# Shaping a minibinder for Protein TRANSPARENT TESTA 9-like

Our target was Protein TRANSPARENT TESTA 9-like from Arachis, possibly a single domain of it.

Target sequence: MLDISENSRIEAPLLQYLSIMIQNMDNEHAIYYCFSNGYINSIILHPYELDGGDLAPYYMSFLRAVSGKINRDTLCLLVNVHGDAVVSFPLYTEALRFAHHEEKMIQTVVRTIALNIYNGLRFICYHFTIYLITSSSSRWGKKHD

Starting binder: ENPVFKYFQYFLKFIPKVLDSKDPSDIKKIVEEFEKWIEENSDDGDGDFNEKIEFRIKQFVKHLLSEL

Every structure and every change in binding here was predicted by computer, and none was measured.

## The binder's first helix and its neighbours

The first variant gave the binder aspartate in place of Glu1, glutamate in place of Ile15 and tyrosine in place of Phe60. Introducing these was predicted to lower binding. Neither the start nor the variant could be placed reliably on the target, so we had no contacts to explain why, and the start remained our working design.

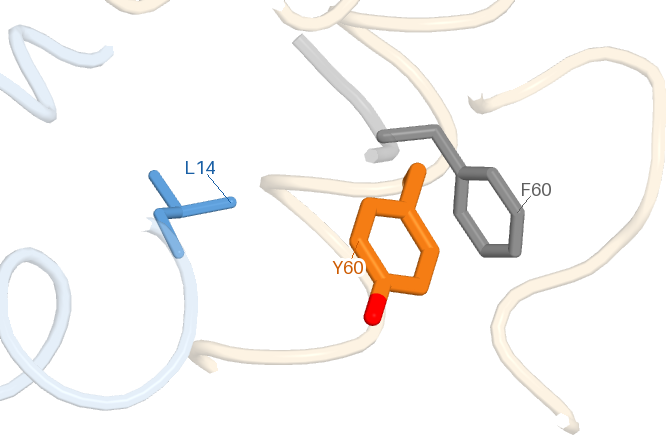
Tyrosine in place of Phe60 near target Leu14, with the old binder laid onto the new pose, the old side chain gray, the new one orange and the target blue. Dashes in these pictures mark polar contacts in a single prediction; some don't hold up in repeat predictions, and the text doesn't count them.

Next came glutamate in place of Gln9, phenylalanine in place of Leu12 and histidine in place of Leu68. Predicted affinity turned out lower. The binder's position was again uncertain, leaving the cause open.

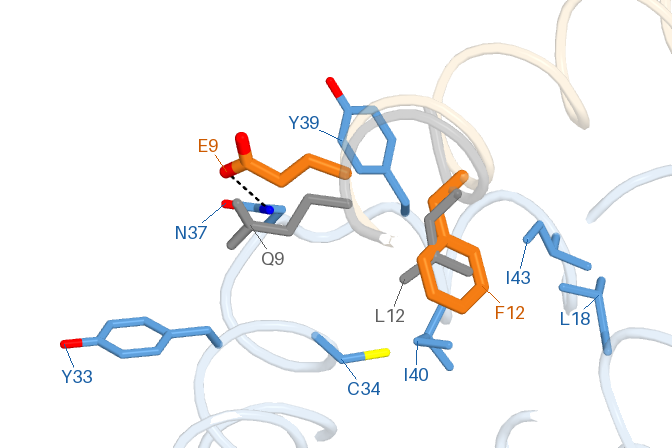
Phenylalanine in place of Leu12 and glutamate in place of Gln9, with target Tyr33, Cys34 and Tyr39.

With tyrosine in place of Gln9 and serine in place of Pro16, modelled binding was on par with the working design. Removing a proline often helps a helix, but no dependable interface appeared, and we kept the start.

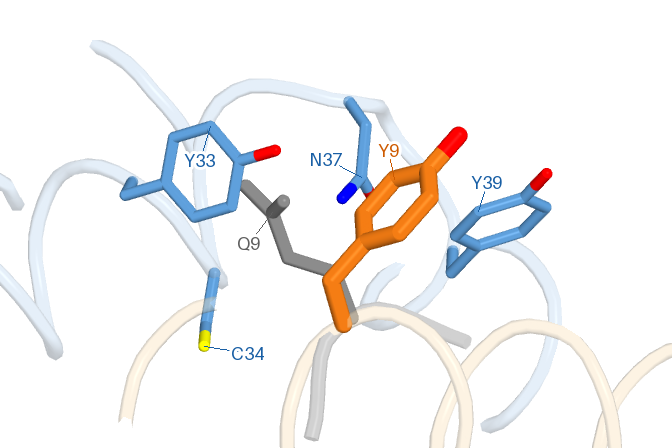
Tyrosine in place of Gln9, with target Tyr33, Cys34, Asn37 and Tyr39.

Introducing valine in place of Lys13 and arginine in place of Leu19 was expected to weaken binding. With the docking still unresolved, no contact could account for it, and both mutations were dropped.

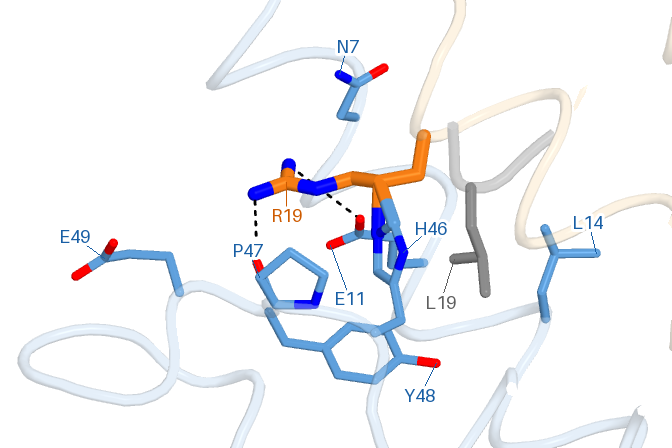
Arginine in place of Leu19, with target Glu11, Leu14, His46 and Tyr48.

## Around the target's Leu14 and Tyr17

Then we had threonine in place of Ile15, leucine in place of Phe60 and leucine in place of Glu67. Computed affinity came out far higher, and the binder now had a well-defined seat. Thr15 nestled against the target's Leu14, Leu18 and Ile43. On the binder's third helix, Leu60 met target Pro13 and Tyr17, while Leu67 lay along target Arg9 and Ile10. Compact, uncharged side chains plausibly suited this greasy surface, though we could not divide the credit. This became the working design.

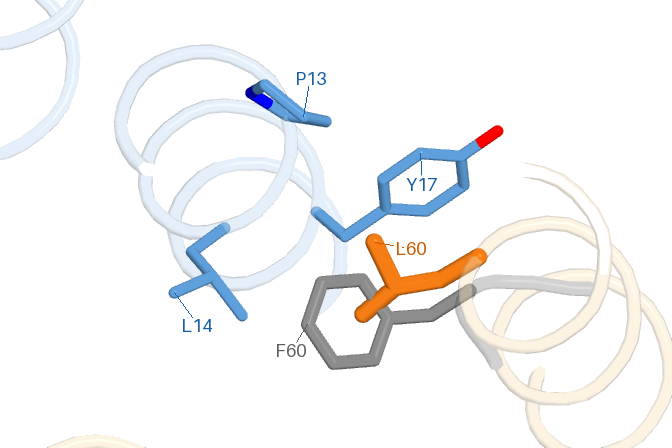
Leucine in place of Phe60, with target Pro13, Leu14 and Tyr17.

After tryptophan in place of Lys13, leucine in place of Thr15 and methionine in place of Pro24, predicted binding was far worse than the working design's. Trp13 only grazed target Tyr39, where lysine had rested. Leu15 kept threonine's partners, and Met24 even reached further, to target Glu6 and Ile10. But the binder's Phe8, Phe11 and Pro16 lost touch with target Ile22, Tyr17 and Ile43, respectively. Perhaps the added bulk had shifted the first helix.

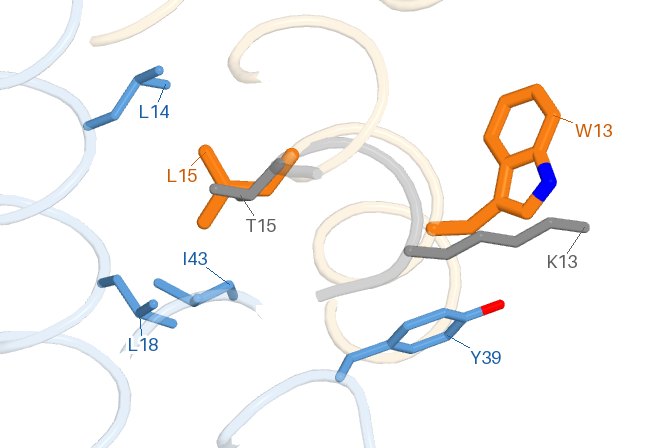
Leucine in place of Thr15 and tryptophan in place of Lys13, with target Leu14, Leu18, Tyr39 and Ile43.

Introducing valine in place of Phe11, glutamate in place of Asp20 and isoleucine in place of Leu60 was predicted to cut binding sharply. The docking became uncertain. Phe11 had spanned the target's Leu14, Tyr17, Leu18 and Met21, a patch valine was probably too short to cover. Isoleucine, which branches nearer the backbone than leucine, may also have fitted poorly against target Pro13 and Tyr17. Asp20 had merely brushed target His46.

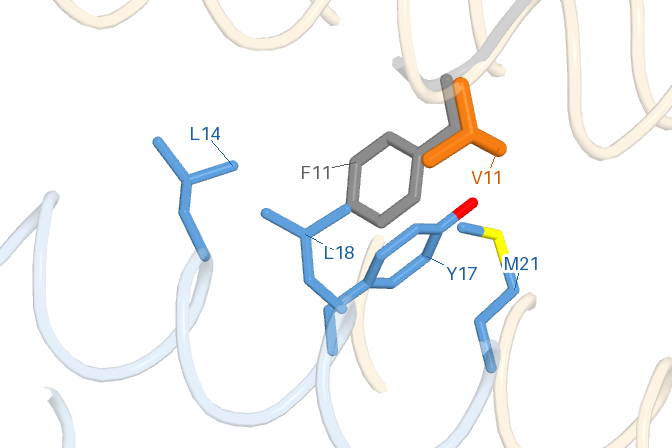
Valine in place of Phe11, with target Leu14, Tyr17, Leu18 and Met21.

Modelled affinity following arginine in place of Phe8, aspartate in place of Phe49 and methionine in place of Ile57 turned out much lower. Again the binder had no reliable seat. Phe8 had lain among the target's Met21, Ile22, Met25 and Cys34, likely a costly place to bury a charge. Ile57 had also touched target Met21, and Phe49 had skimmed target Asn24, so either could have contributed.

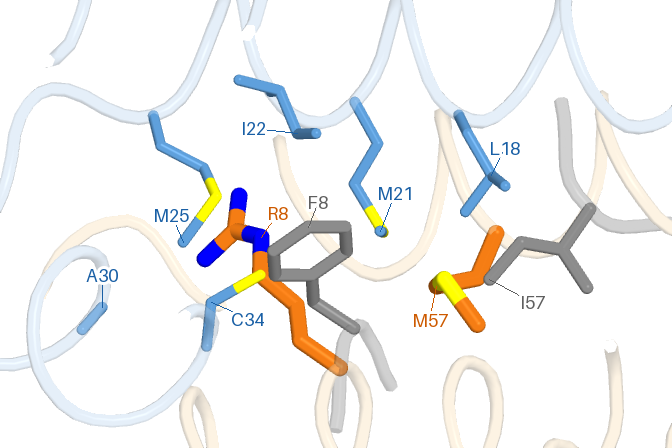
Arginine in place of Phe8 and methionine in place of Ile57, with target Met21, Ile22, Met25 and Cys34.

With valine in place of Lys13, glutamine in place of Val18 and histidine in place of Leu19, expected binding fell far below the working design's. No trustworthy interface remained. Val18 and Leu19 had both covered target Leu14, with Leu19 extending to target Glu11, His46 and Tyr48. More polar side chains presumably made a poorer cover, and Lys13's contact with target Tyr39 was at stake too.

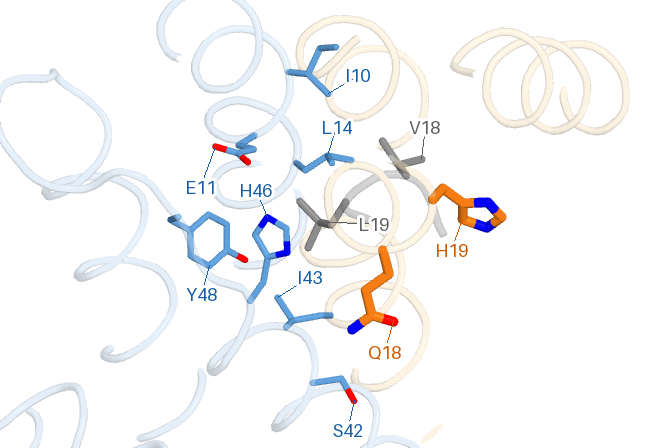
Histidine in place of Leu19 and glutamine in place of Val18, laid onto the earlier design's pose near target Glu11, Leu14, His46 and Tyr48.

Introducing aspartate in place of Phe11, glutamine in place of Lys22 and lysine in place of Leu68 lowered predicted binding greatly. The binder's placement was lost here as well. Charges now stood where Phe11 had covered its hydrophobic patch and Leu68 had met target Ile10, a likely penalty for shedding water. Lys22 had leaned on target Met1. We stayed with the design that brought in Thr15, Leu60 and Leu67.

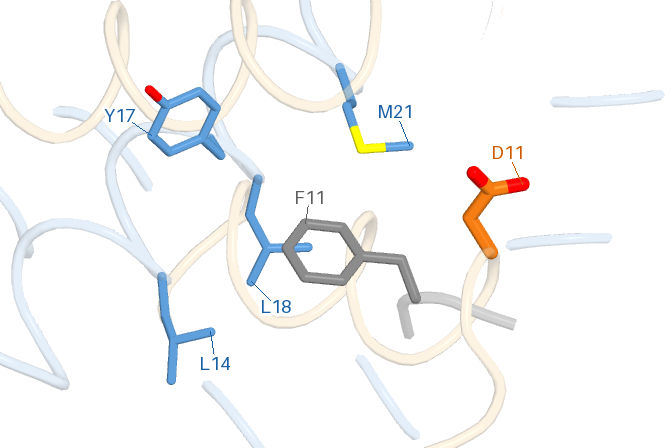
Aspartate in place of Phe11, laid onto the earlier design's pose near target Leu14, Tyr17, Leu18 and Met21.

## Along the target's Tyr33, Cys34 and Tyr39

Computed affinity following isoleucine in place of Leu12 and leucine in place of Pro16 turned out higher. Ile12 kept leucine's partners, the target's Cys34 and Tyr39. Pro16 had reached only target Ile43, whereas Leu16 also met Tyr39 and Ser42. Meanwhile the binder's Phe14 took over from Phe11 against target Leu14. Broader coverage and a more regular helix were reasonable explanations, and we carried both mutations forward.

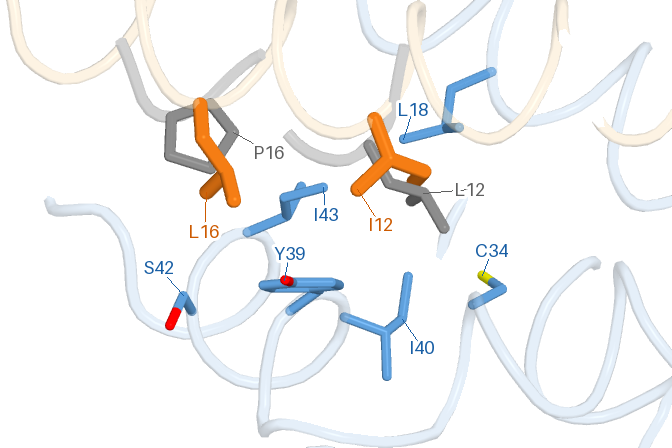
Isoleucine in place of Leu12 and leucine in place of Pro16, with target Cys34, Tyr39, Ser42 and Ile43.

After alanine in place of Phe5, leucine in place of Gln9 and arginine in place of Pro24, modelled binding was better than the working design's. Ala5 gave up target His29 but kept Ala30 and Tyr33. Where glutamine had hardly reached target Tyr33, Leu9 settled against Tyr33, Cys34 and Tyr39, a natural match of hydrocarbon to aromatic rings. Arg24 stayed beside target Leu2 and formed a salt bridge with target Glu6. The backbone of binder Lys22 also hydrogen-bonded to that of target Leu2, although binder Phe14 left target Leu14. All three mutations joined the working design.

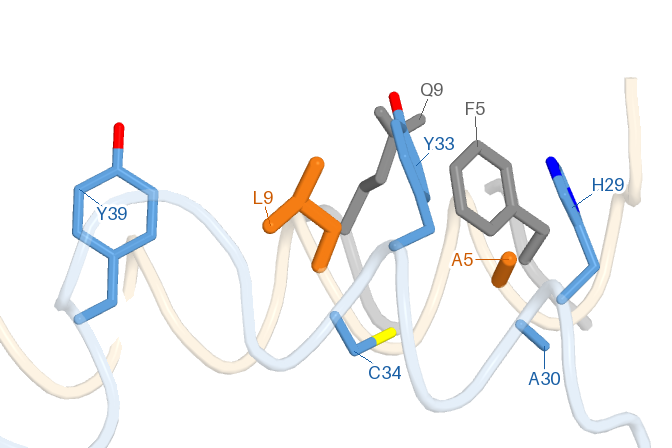
Alanine in place of Phe5 and leucine in place of Gln9, with target His29, Ala30, Tyr33, Cys34 and Tyr39.

Introducing glutamine in place of Lys6 and glutamine in place of Phe8 was predicted to raise binding. Gln6 just brushed target Tyr33, and Gln8 kept the target's Met21 and Met25 while releasing Cys34. The binder's Glu1 gained target Tyr33, and its Ile12 traded target Tyr39 for Met21. These contacts did not clearly explain the gain, but position 8 evidently tolerated a neutral polar side chain. We kept both glutamines.

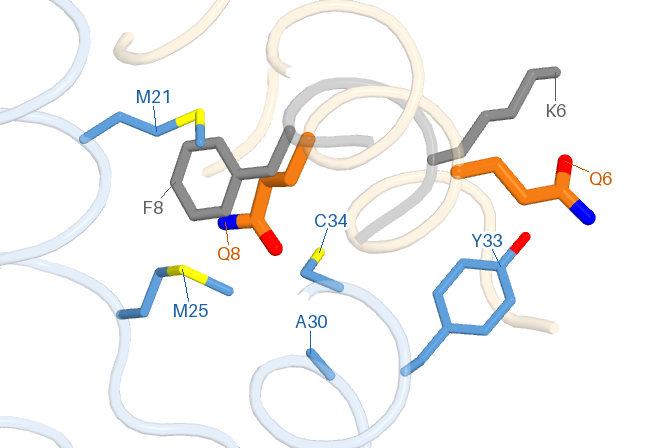
Glutamine in place of Phe8 and of Lys6, with target Met21, Met25, Tyr33 and Cys34.

Expected affinity following leucine in place of Gln8 and lysine in place of Leu67 came out lower. Leu8 regained target Cys34, but Lys67 made no lasting contact where leucine had lain along target Arg9. Like charges may have repelled each other. The binder's Ile12 also slipped from target Met21 and Cys34 toward Tyr39, and the backbone hydrogen bond to target Leu2 disappeared. Neither mutation was retained.

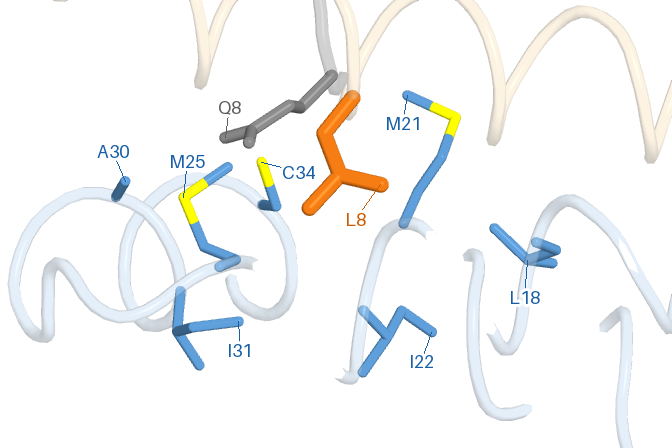
Leucine in place of Gln8, with target Met21, Met25 and Cys34.

## From the target's Ile10 to Met21, and across to Ile43

With leucine in place of Val18, phenylalanine in place of Trp37 and tyrosine in place of Ile53, predicted binding was worse than the working design's. Leu18 still touched target Leu14 and Tyr53 newly reached target Met21, but the binder's Thr15 lost target Leu14. Position 37 stayed off the interface, so any effect there probably came through the binder's own fold.

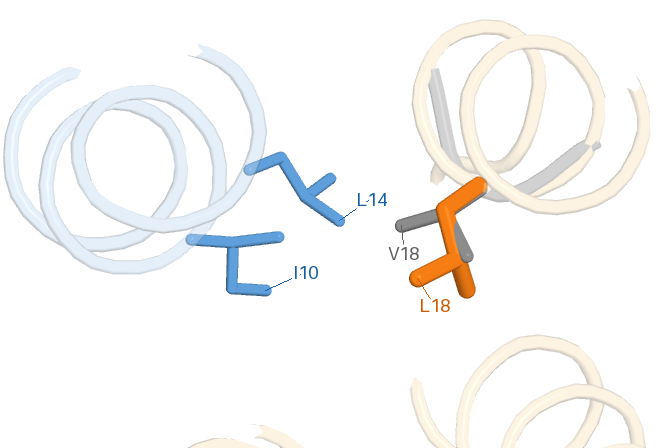
Leucine in place of Val18, with target Ile10 and Leu14.

Introducing isoleucine in place of Arg56, alanine in place of Ile57 and valine in place of His63 was computed to strengthen binding. Ile56 met the same target residues as arginine, Tyr17 and Ile20, without bringing a charge. Val63 kept target Pro13 and added Tyr17, while position 57 had no stable contact before or after. The binder's Gln59, Ile53 and Leu19 picked up target Tyr17, Met21 and Leu14, respectively. Smaller nonpolar side chains may have let the third helix sit closer. This became the working design.

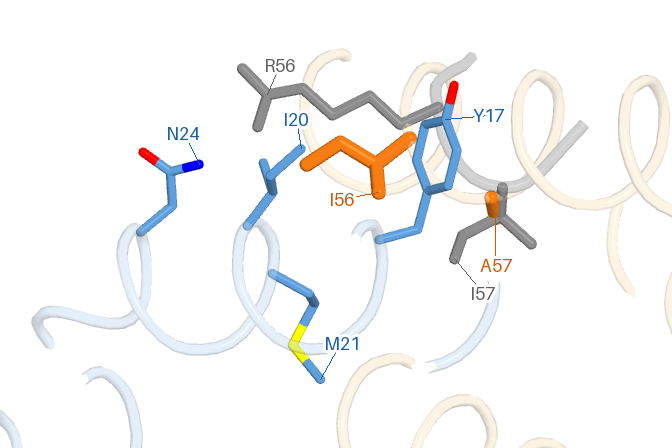
Isoleucine in place of Arg56 and alanine in place of Ile57, with target Tyr17, Ile20 and Met21.

Modelled affinity following valine in place of Ala5, tyrosine in place of Phe11 and leucine in place of Gln59 turned out lower. Val5 and Leu59 kept their predecessors' partners. Tyr11 held the target's Leu18 and Met21 but lost Tyr17, suggesting, without proving, that its hydroxyl sat awkwardly in that patch.

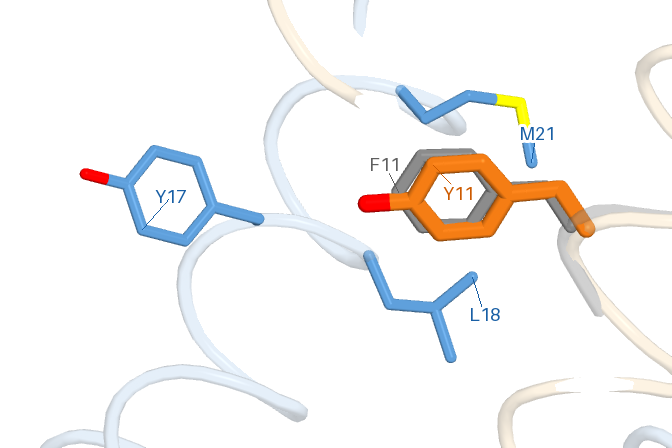
Tyrosine in place of Phe11, with target Tyr17, Leu18 and Met21.

After phenylalanine in place of Leu16 and tyrosine in place of Leu64, expected binding fell short of the working design's. Tyr64 hydrogen-bonded to the backbone of target Ile10 and reached target Leu14. Yet Phe16 lost target Ile43, and the binder's Leu9 and Leu19 parted from target Tyr39 and Glu11, respectively. The larger rings may have disturbed more than the new bond repaid.

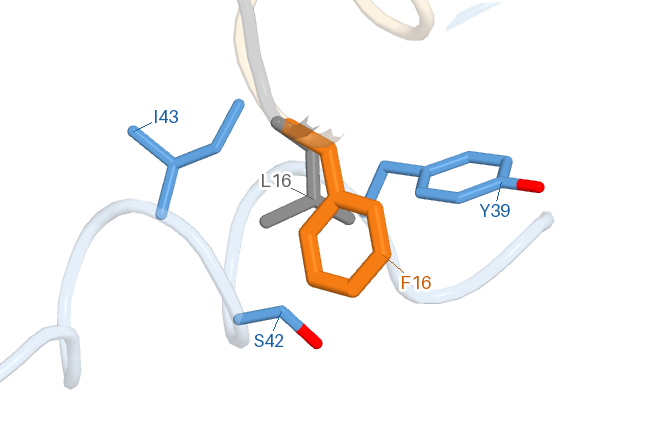
Phenylalanine in place of Leu16, with target Tyr39, Ser42 and Ile43.

Introducing lysine in place of Tyr10, leucine in place of Val18 and alanine in place of Ser21 left predicted binding about the same. Positions 10 and 21 stayed clear of the target. Leu18 added target Ile10 to its contact with Leu14, and binder Ile12 regained target Tyr39, with no evident benefit. The working design stood.

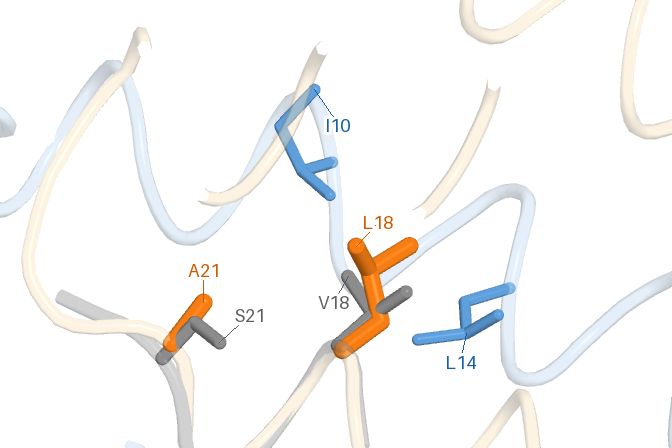
Leucine in place of Val18 and alanine in place of Ser21, with target Ile10 and Leu14.

## What this target wanted

The best design overall was the one that added Ile56, Ala57 and Val63. It had a confidently modelled interface and was predicted to bind far better than the start.

Final binder: ENPVAQYQLYFIKFTLKVLDSKDRSDIKKIVEEFEKWIEENSDDGDGDFNEKIEFIAKQLVKVLLSLL

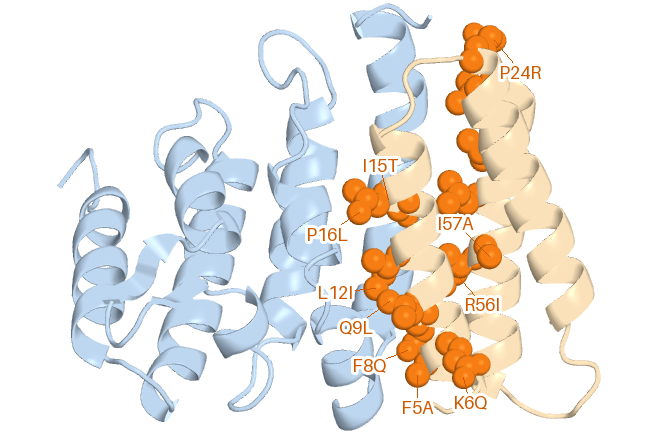
The final complex, with the target pale blue, the binder pale orange and side chains that differ from the start as orange spheres.

Because mutations came in groups, these lessons were inferences. The predictions favored a mostly hydrophobic face on the binder's first and third helices. On the first, that meant Phe11 against target Tyr17, Leu18 and Met21, and a compact Thr15 against target Leu14, Leu18 and Ile43. Aliphatic side chains at binder positions 9, 12 and 16 covered the target's stretch from Tyr33 to Ile43, with Leu19 reaching on to His46 and Tyr48. Small Ala5 and neutral Gln8 sufficed at the helix's start.

On the third helix, the predictions favored Ile56, Leu60 and Val63 around target Tyr17, with leucines at 64, 67 and 68 beside target Ile10. A positive charge found a partner at the edge, where binder Arg24 met target Glu6.

The predictions went against variants that put charges at binder positions 8, 11, 67 or 68, replaced Phe11 or Leu19, or added bulk at 15 or 16. Above all, they favored side chains that fitted without displacing their neighbours, since a new contact alone did not ensure better predicted binding.